Student: The target is the UPF0102 protein NFA_41430 from Nocardia farcinica.

Target sequence: MASATILARVGDKQALGAHGEELAARFLRDAGMEIVARNWRCRYGELDLIARDAQTTAFVEVKTRRGLGFGTPAEAVTFTKRQRIRRLALLWLAEQDGPWQQIRFDVVSVLMTPGHRPVIDHLKAVF

Starting binder sequence: MSEEKIEEFRDIIIAYTELYKDKHGKLPDIDTLLKFYKKVYNDEETYEKFEEIAEEVLREFKAR

Folding the sequences together gives this model.
Amino acid sequence: MASATILARVGDKQALGAHGEELAARFLRDAGMEIVARNWRCRYGELDLIARDAQTTAFVEVKTRRGLGFGTPAEAVTFTKRQRIRRLALLWLAEQDGPWQQIRFDVVSVLMTPGHRPVIDHLKAVF
Amino acid sequence: MSEEKIEEFRDIIIAYTELYKDKHGKLPDIDTLLKFYKKVYNDEETYEKFEEIAEEVLREFKAR
């Protein structure tokens, strides 16, 4: 019991993040967006989700939390993280065919509460 | 043009040049960097400053 509970706690953070990202991707698809890439990576970092919303490409940071049913707001993306995400977005754009694209930066907050359905908030153009 | 924007240009040019070198085994030429600029910035007013910084960064890489 205690060993299984401890191991579950250690593994929960990684599983939580992966599950939250999958829920975010489904939420965006259900909203009519196309997922263009997931976990795009280069030596300068990683972008969580890249999605097409009509003629705009959204670079989406996914923030996943576990709670007890409290409506905890998603933490703001720090200034340093915003700059990193912007740099990564420009590097991704350079790899794409075609002309200049309209872009935006979104956050999807996923709150998972035991025994409850996940709560998902999509915050468009937050930086 | 602000100092913050100049620093942004330098930072992105360095990053793109390193990724290009990793992928292609050689440095990008200035035309490659200017095509990158037009794709991601689409701004005529800062084009000349970007070109100036790109030439500086390429000279630095060639000196390594």

Every structure and outcome we discuss is a computed prediction, not a laboratory measurement.

The first mutant is Glu8Leu, in the binder's first helix, where the glutamate only grazes the target's Arg86. How does it fare?

Tutor: Predicted affinity decreases, so the starting design remains the parent sequence, the one that mutations are made on. The mutant has no reliable placement on the target. Possibly a negative charge near Arg86 is useful even with little direct contact, and leucine cannot supply one.

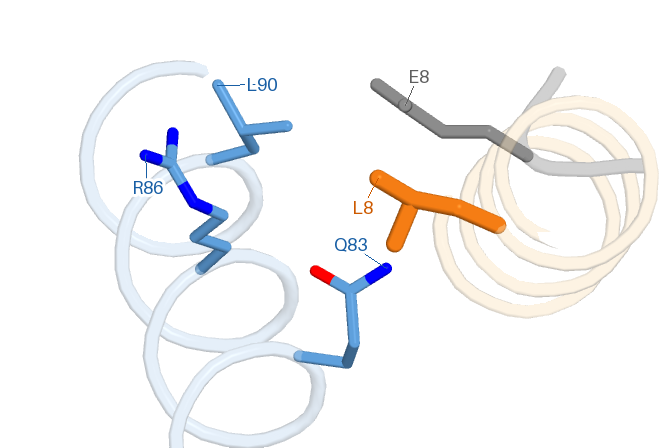
Glu8Leu is shown with the old side chain in gray, the new one in orange, and target residues Gln83, Arg86 and Leu90 in blue. In every panel, a dashed line is a polar contact in that particular model; some don't hold up in repeat predictions, and the text doesn't count them.

Student: Val40, in the binder's second helix, rests against the target's Leu90 and Leu93. What about Val40Met?

Tutor: It is predicted to bind far worse, and no dependable complex emerges. Methionine is hydrophobic too, but longer and more flexible. I infer that this face of the target helix suits a compact nonpolar side chain.

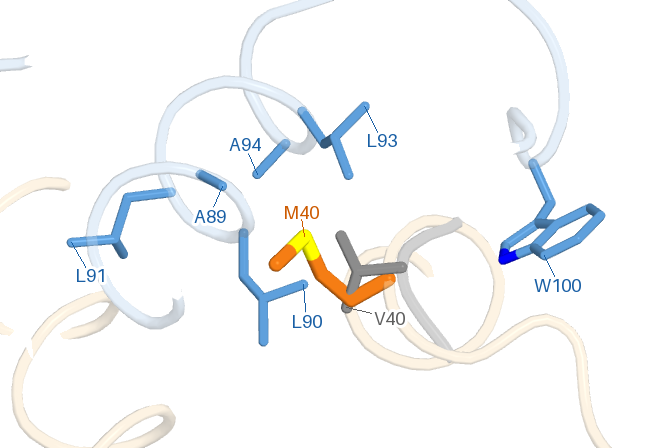
Val40Met is overlaid on the parent's pose, near target residues including Leu90, Leu93, Ala94 and Trp100.

Student: Glu18Tyr/Val40Asn changes that valine along with the binder's Glu18, which lies against the target's Arg43, forms a salt bridge with it and hydrogen-bonds to the target's Tyr44. What happens?

Tutor: The calculation strongly disfavors the pair and leaves the binding geometry uncertain. Tyrosine removes the charge facing Arg43, while asparagine puts a polar amide beside two target leucines. Either could be costly, and this mutant cannot separate them.

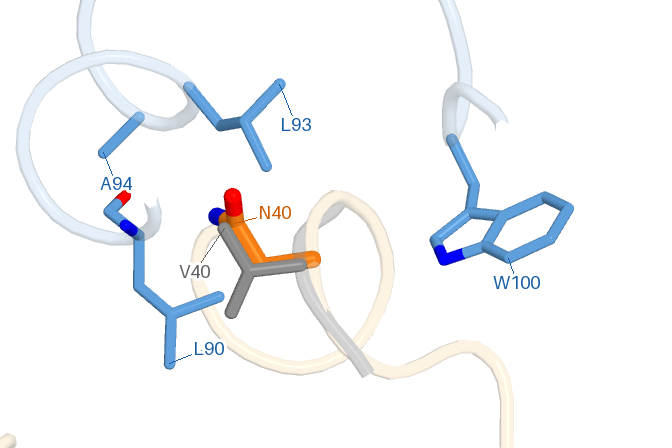
Val40Asn is overlaid on the parent's pose, beside target residues Leu90, Leu93, Ala94 and Trp100.

Student: And Glu8Arg/Tyr41Phe? Glu8 brushes the target's Arg86, and Tyr41, in the second helix, leans on the target's Leu90.

Tutor: That mutant ranks lower. Arg8 makes only slight contact with the target's Gln83, Phe41 still meets Leu90, and the binder's Glu18 stops packing against the target's Arg43. A positive charge near Arg86 may be unwelcome, or the tyrosine hydroxyl may be missed, but both changed at once.

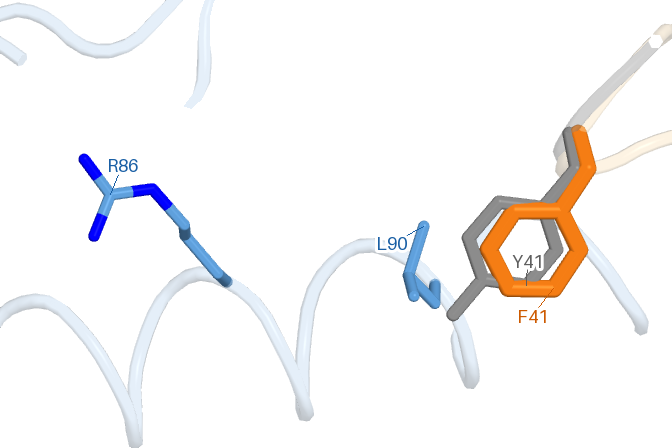
Tyr41Phe is shown with target residues Arg86 and Leu90.

Student: What if Tyr41Ser alone replaces the ring that touches the target's Leu90?

Tutor: It is expected to hurt. The binder cannot be placed with confidence, so its new contacts are unknown. Serine keeps a hydroxyl, but is probably too short to cover the leucine as the ring does.

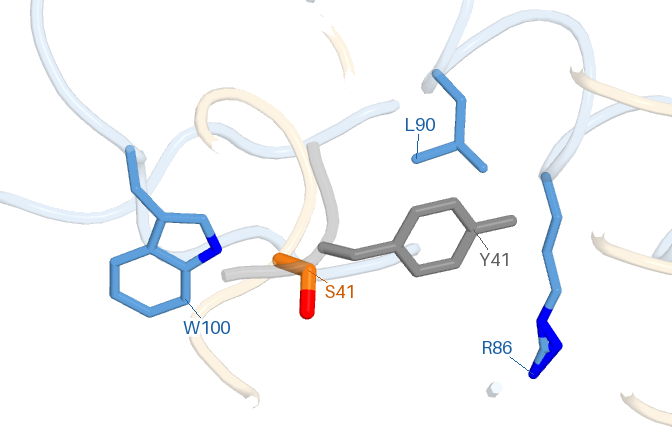
Tyr41Ser is shown with target residues Arg86, Leu90 and Trp100.

Student: Asn42, in a binder loop, sits against the target's Trp100. What does Asn42Glu do?

Tutor: Predicted affinity is about the same, and the mutation is not kept. Glu42 still touches Trp100, although the binder's Glu18 loses its packing on the target's Arg43. The tryptophan contact seems to accept either an amide or an acid.

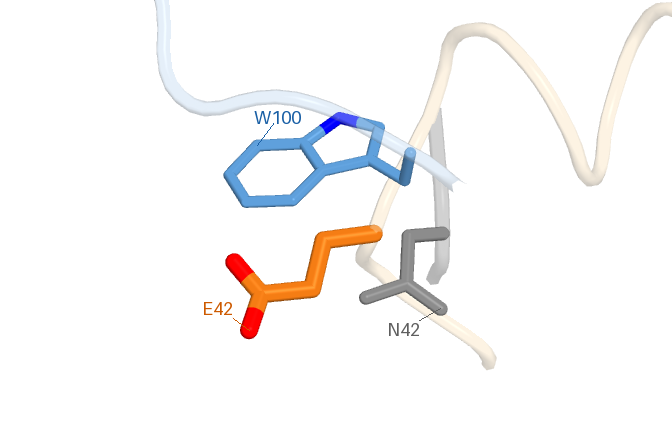
Asn42Glu is shown beside the target's Trp100.

Student: How about Glu8Tyr, at the position that lightly touches the target's Arg86?

Tutor: It is predicted to bind worse, with no well-defined arrangement on the target. Like leucine, tyrosine gives up the negative charge, and its larger surface apparently does not compensate.

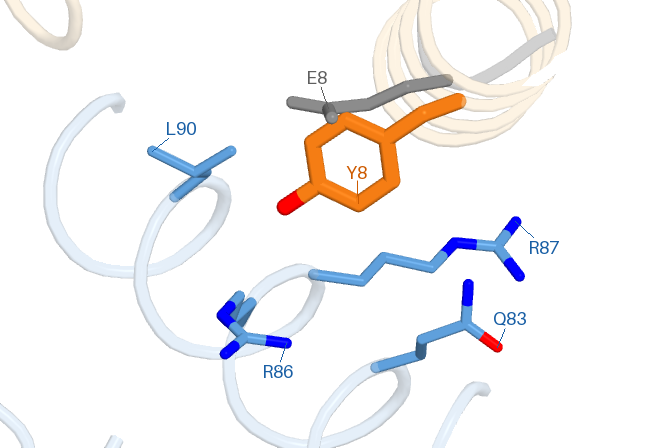
Glu8Tyr is shown with target residues Gln83, Arg86, Arg87 and Leu90.

Student: Ile12, in the first helix, contacts the target's Arg87, Leu90 and Leu91. What comes of Ile12Val?

Tutor: Predicted affinity increases, and this becomes the parent sequence. Of those partners, Val12 keeps only Leu90. Elsewhere, the binder's Glu4 and Glu8 now pack against the target's Phe79 and Arg86 respectively, and the backbone of the binder's Tyr41 hydrogen-bonds to the target's Trp100. The binder's Leu19 loses contact with the target's Cys42. Valine is one carbon smaller, which may let the helix settle into a better overall fit.

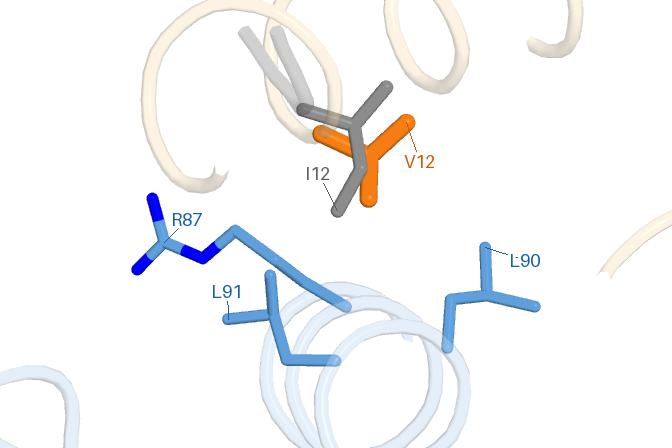
Ile12Val is shown with target residues Arg87, Leu90 and Leu91.

Student: In this parent, Tyr41 has both its Leu90 contact and that backbone bond to the target. What about Tyr41Lys?

Tutor: It ranks far lower, and there is no trustworthy complex to inspect. A flexible, charged lysine is probably a poor substitute for a ring against leucine, and the target's nearby Arg86 could repel it.

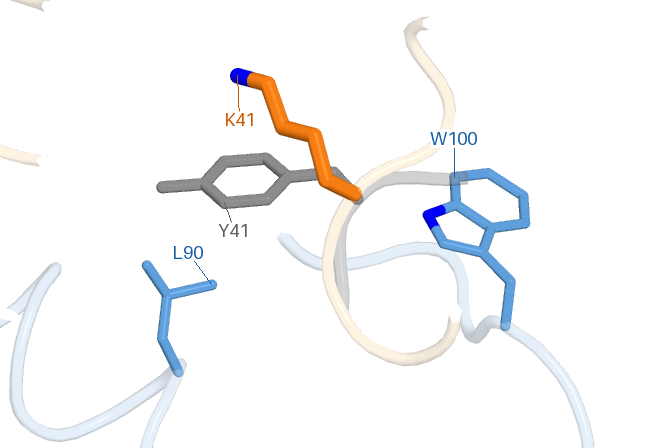
Tyr41Lys is shown with target residues Leu90 and Trp100.

Student: Lys5Leu/Lys62Arg alters the binder's first and third helices, where neither lysine touches the target consistently. What is the prediction?

Tutor: The pair is favored by the calculation, and both mutations join Val12 in the parent sequence. Neither new residue has a lasting target contact, so the contacts do not explain the gain. Leucine might stabilize the first helix, but neither mutation can be credited on its own.

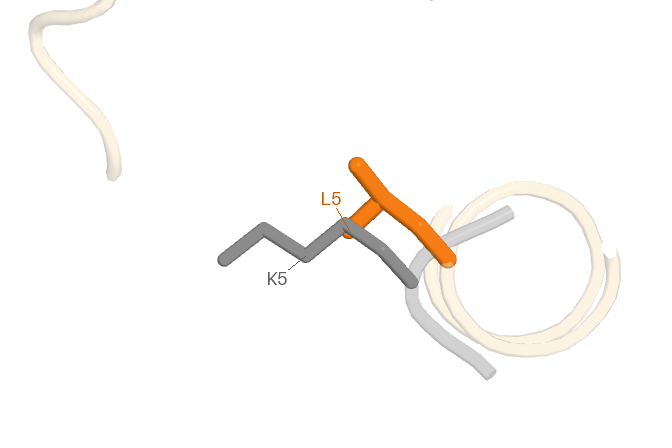
Lys5Leu is shown with no target residue near enough to draw.

Student: Asp11, in the first helix, just reaches the target's Arg87. How does Asp11Ala compare?

Tutor: It ranks about level, so the parent keeps Asp11. Alanine also skims Arg87, and the binder's Glu18 gains packing against the target's Arg43. The acid at position 11 seems to contribute little, despite the neighboring arginine.

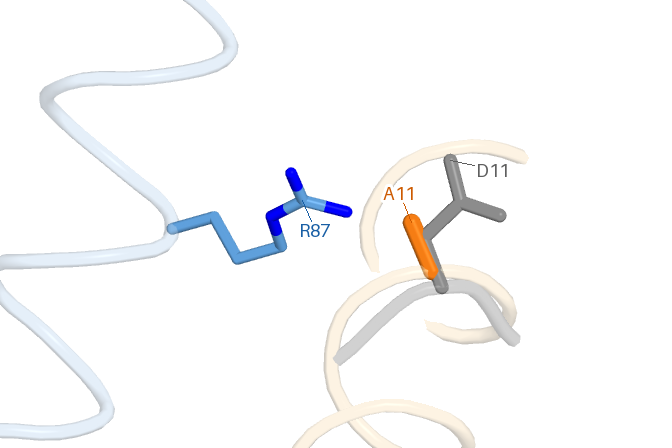
Asp11Ala is shown beside the target's Arg87.

Student: In the parent, Glu18 forms a salt bridge with the target's Arg43 and rests on its Tyr44. What does Glu18Asp do?

Tutor: It is predicted to bind better and is carried into the parent sequence. Asp18 keeps both interactions and adds a hydrogen bond to Tyr44. The shorter side chain plausibly holds the same charge in a better position for this target loop, with less flexibility to lose on binding.

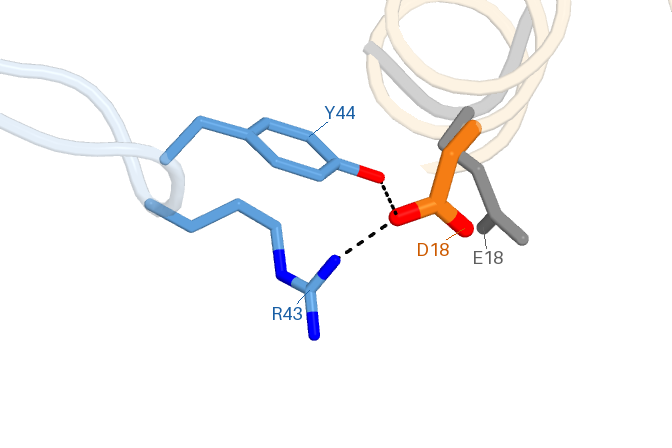
Glu18Asp is shown with target residues Arg43 and Tyr44.

Student: Thr32Glu/Tyr41Lys changes two residues of the second helix. Thr32 has no regular target partner, while Tyr41 touches the target's Leu90. What follows?

Tutor: Predicted affinity decreases sharply, and the binder's position becomes uncertain. Tyr41Lys alone is strongly disfavored in an earlier parent, so it could account for the drop. The effect of Thr32Glu remains unknown.

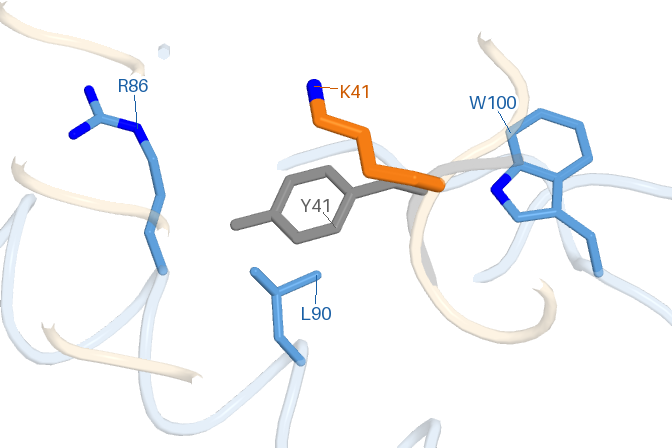
Tyr41Lys is shown with target residues Arg86, Leu90 and Trp100.

Student: And Thr32Val by itself, replacing that same threonine away from the target?

Tutor: The prediction hardly moves, and Thr32 stays. Valine makes no persistent target contact either, while the binder's Leu19 loses its contact with the target's Cys42. Threonine and valine are similar in shape, which may be why the swap is tolerated.

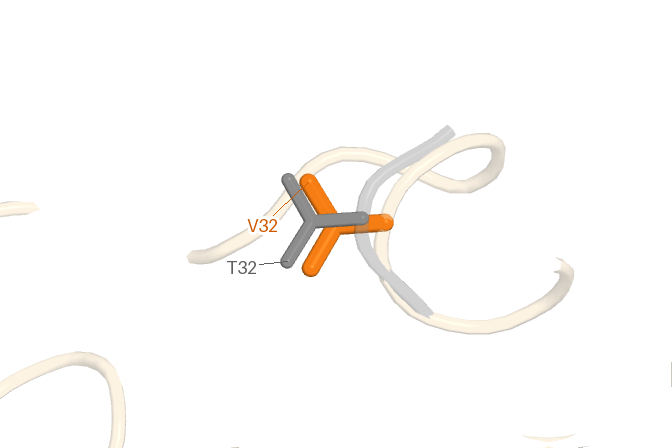
Thr32Val is shown with no target residue within drawing range.

Student: Tyr47, in the binder's third helix, also lacks a stable target contact. What about Tyr47Glu?

Tutor: Predicted binding is essentially unchanged, and the parent sequence stands. Glu47 does not engage the target either, which probably explains why such a large chemical change matters so little.

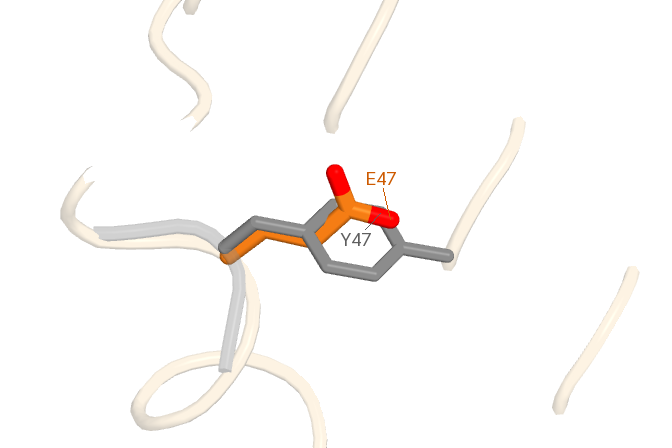
Tyr47Glu is shown without target residues, as none lies close enough.

Student: What does Tyr41Phe do on its own, at the tyrosine lying against the target's Leu90?

Tutor: It is expected to hurt a great deal. Phe41 still meets Leu90, but the binder's Lys39 loses a hydrogen bond to the backbone of the target's Gly98. Only the hydroxyl is removed, so the ring alone appears insufficient. The contacts show no partner for that hydroxyl, though it may help position this end of the helix.

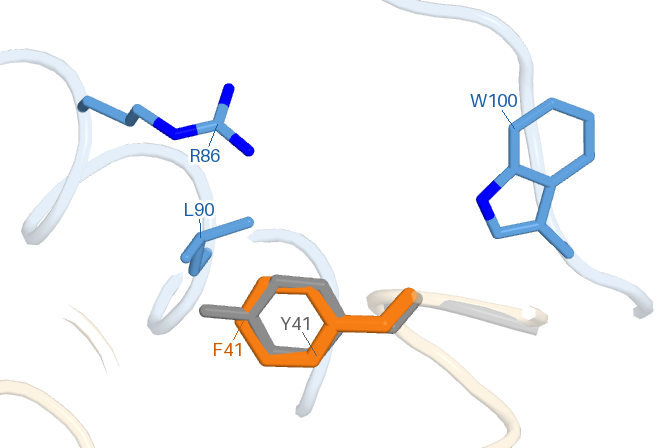
Tyr41Phe is shown with target residues Arg86, Leu90 and Trp100.

Student: Glu8 now lies along the target's Arg86 and forms a salt bridge with it. How does Glu8Asn fare?

Tutor: It ranks far lower. Asn8 hydrogen-bonds to the target's Gln83 instead, and the bond from the binder's Lys39 to the target's Gly98 is again lost. A short neutral amide apparently cannot replace the salt bridge, which fits the other disfavored mutants lacking this acid.

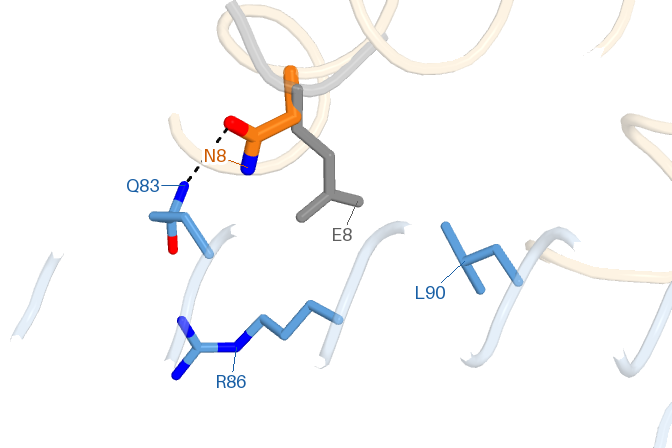
Glu8Asn is shown with target residues Gln83, Arg86 and Leu90.

Student: Which design ranks highest overall?

Tutor: It is Lys5Leu/Ile12Val/Glu18Asp/Lys62Arg, which is predicted to bind far better than the start and has a confidently modelled interface.

Its sequence is: MSEELIEEFRDVIIAYTDLYKDKHGKLPDIDTLLKFYKKVYNDEETYEKFEEIAEEVLREFRAR

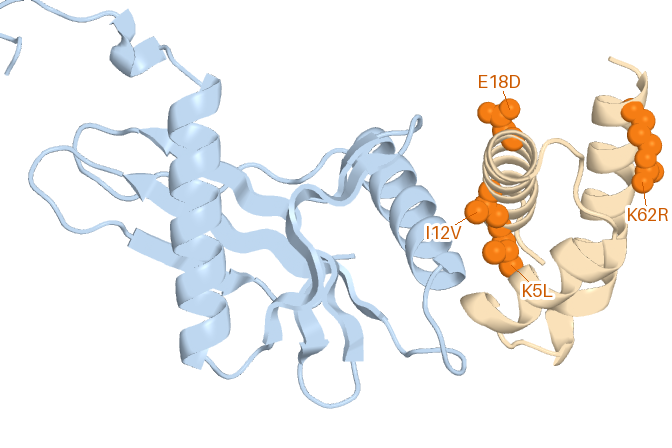
The whole final complex is shown with the target in pale blue, the binder in pale orange, and the side chains that differ from the start as orange spheres.

Student: What does this target want from a binder?

Tutor: The predictions favor a hydrophobic surface against the target helix bearing Leu90, Leu91, Leu93 and Ala94. The binder supplies it with Val12, Ala15, Tyr16, Leu19, Phe36, Val40 and Tyr41, and Ala15 and Leu19 also reach the target's Tyr44. Size matters here, as valine is preferred to isoleucine at position 12 and to methionine at 40. At 41, tyrosine outranks phenylalanine, serine and lysine.

Around that patch, the predictions favor two binder acids: Glu8 facing the target's Arg86, and the short Asp18 facing its Arg43 and Tyr44. The binder's Lys39 bonds to the target backbone at Gln96 and Gly98, while either asparagine or glutamate at binder position 42 can meet the target's Trp100. Binder positions 15, 16, 19, 36 and 39 are never varied, so their roles rest on modelled contacts alone.

The calculations argue against removing the acid at 8, lengthening the side chain at 40 or replacing Tyr41. A polar residue at 40 and loss of the acid at 18 are also suspect, though they appear only together. Positions 11, 32 and 47, with little or no target contact, each tolerate a substitution without predicted gain.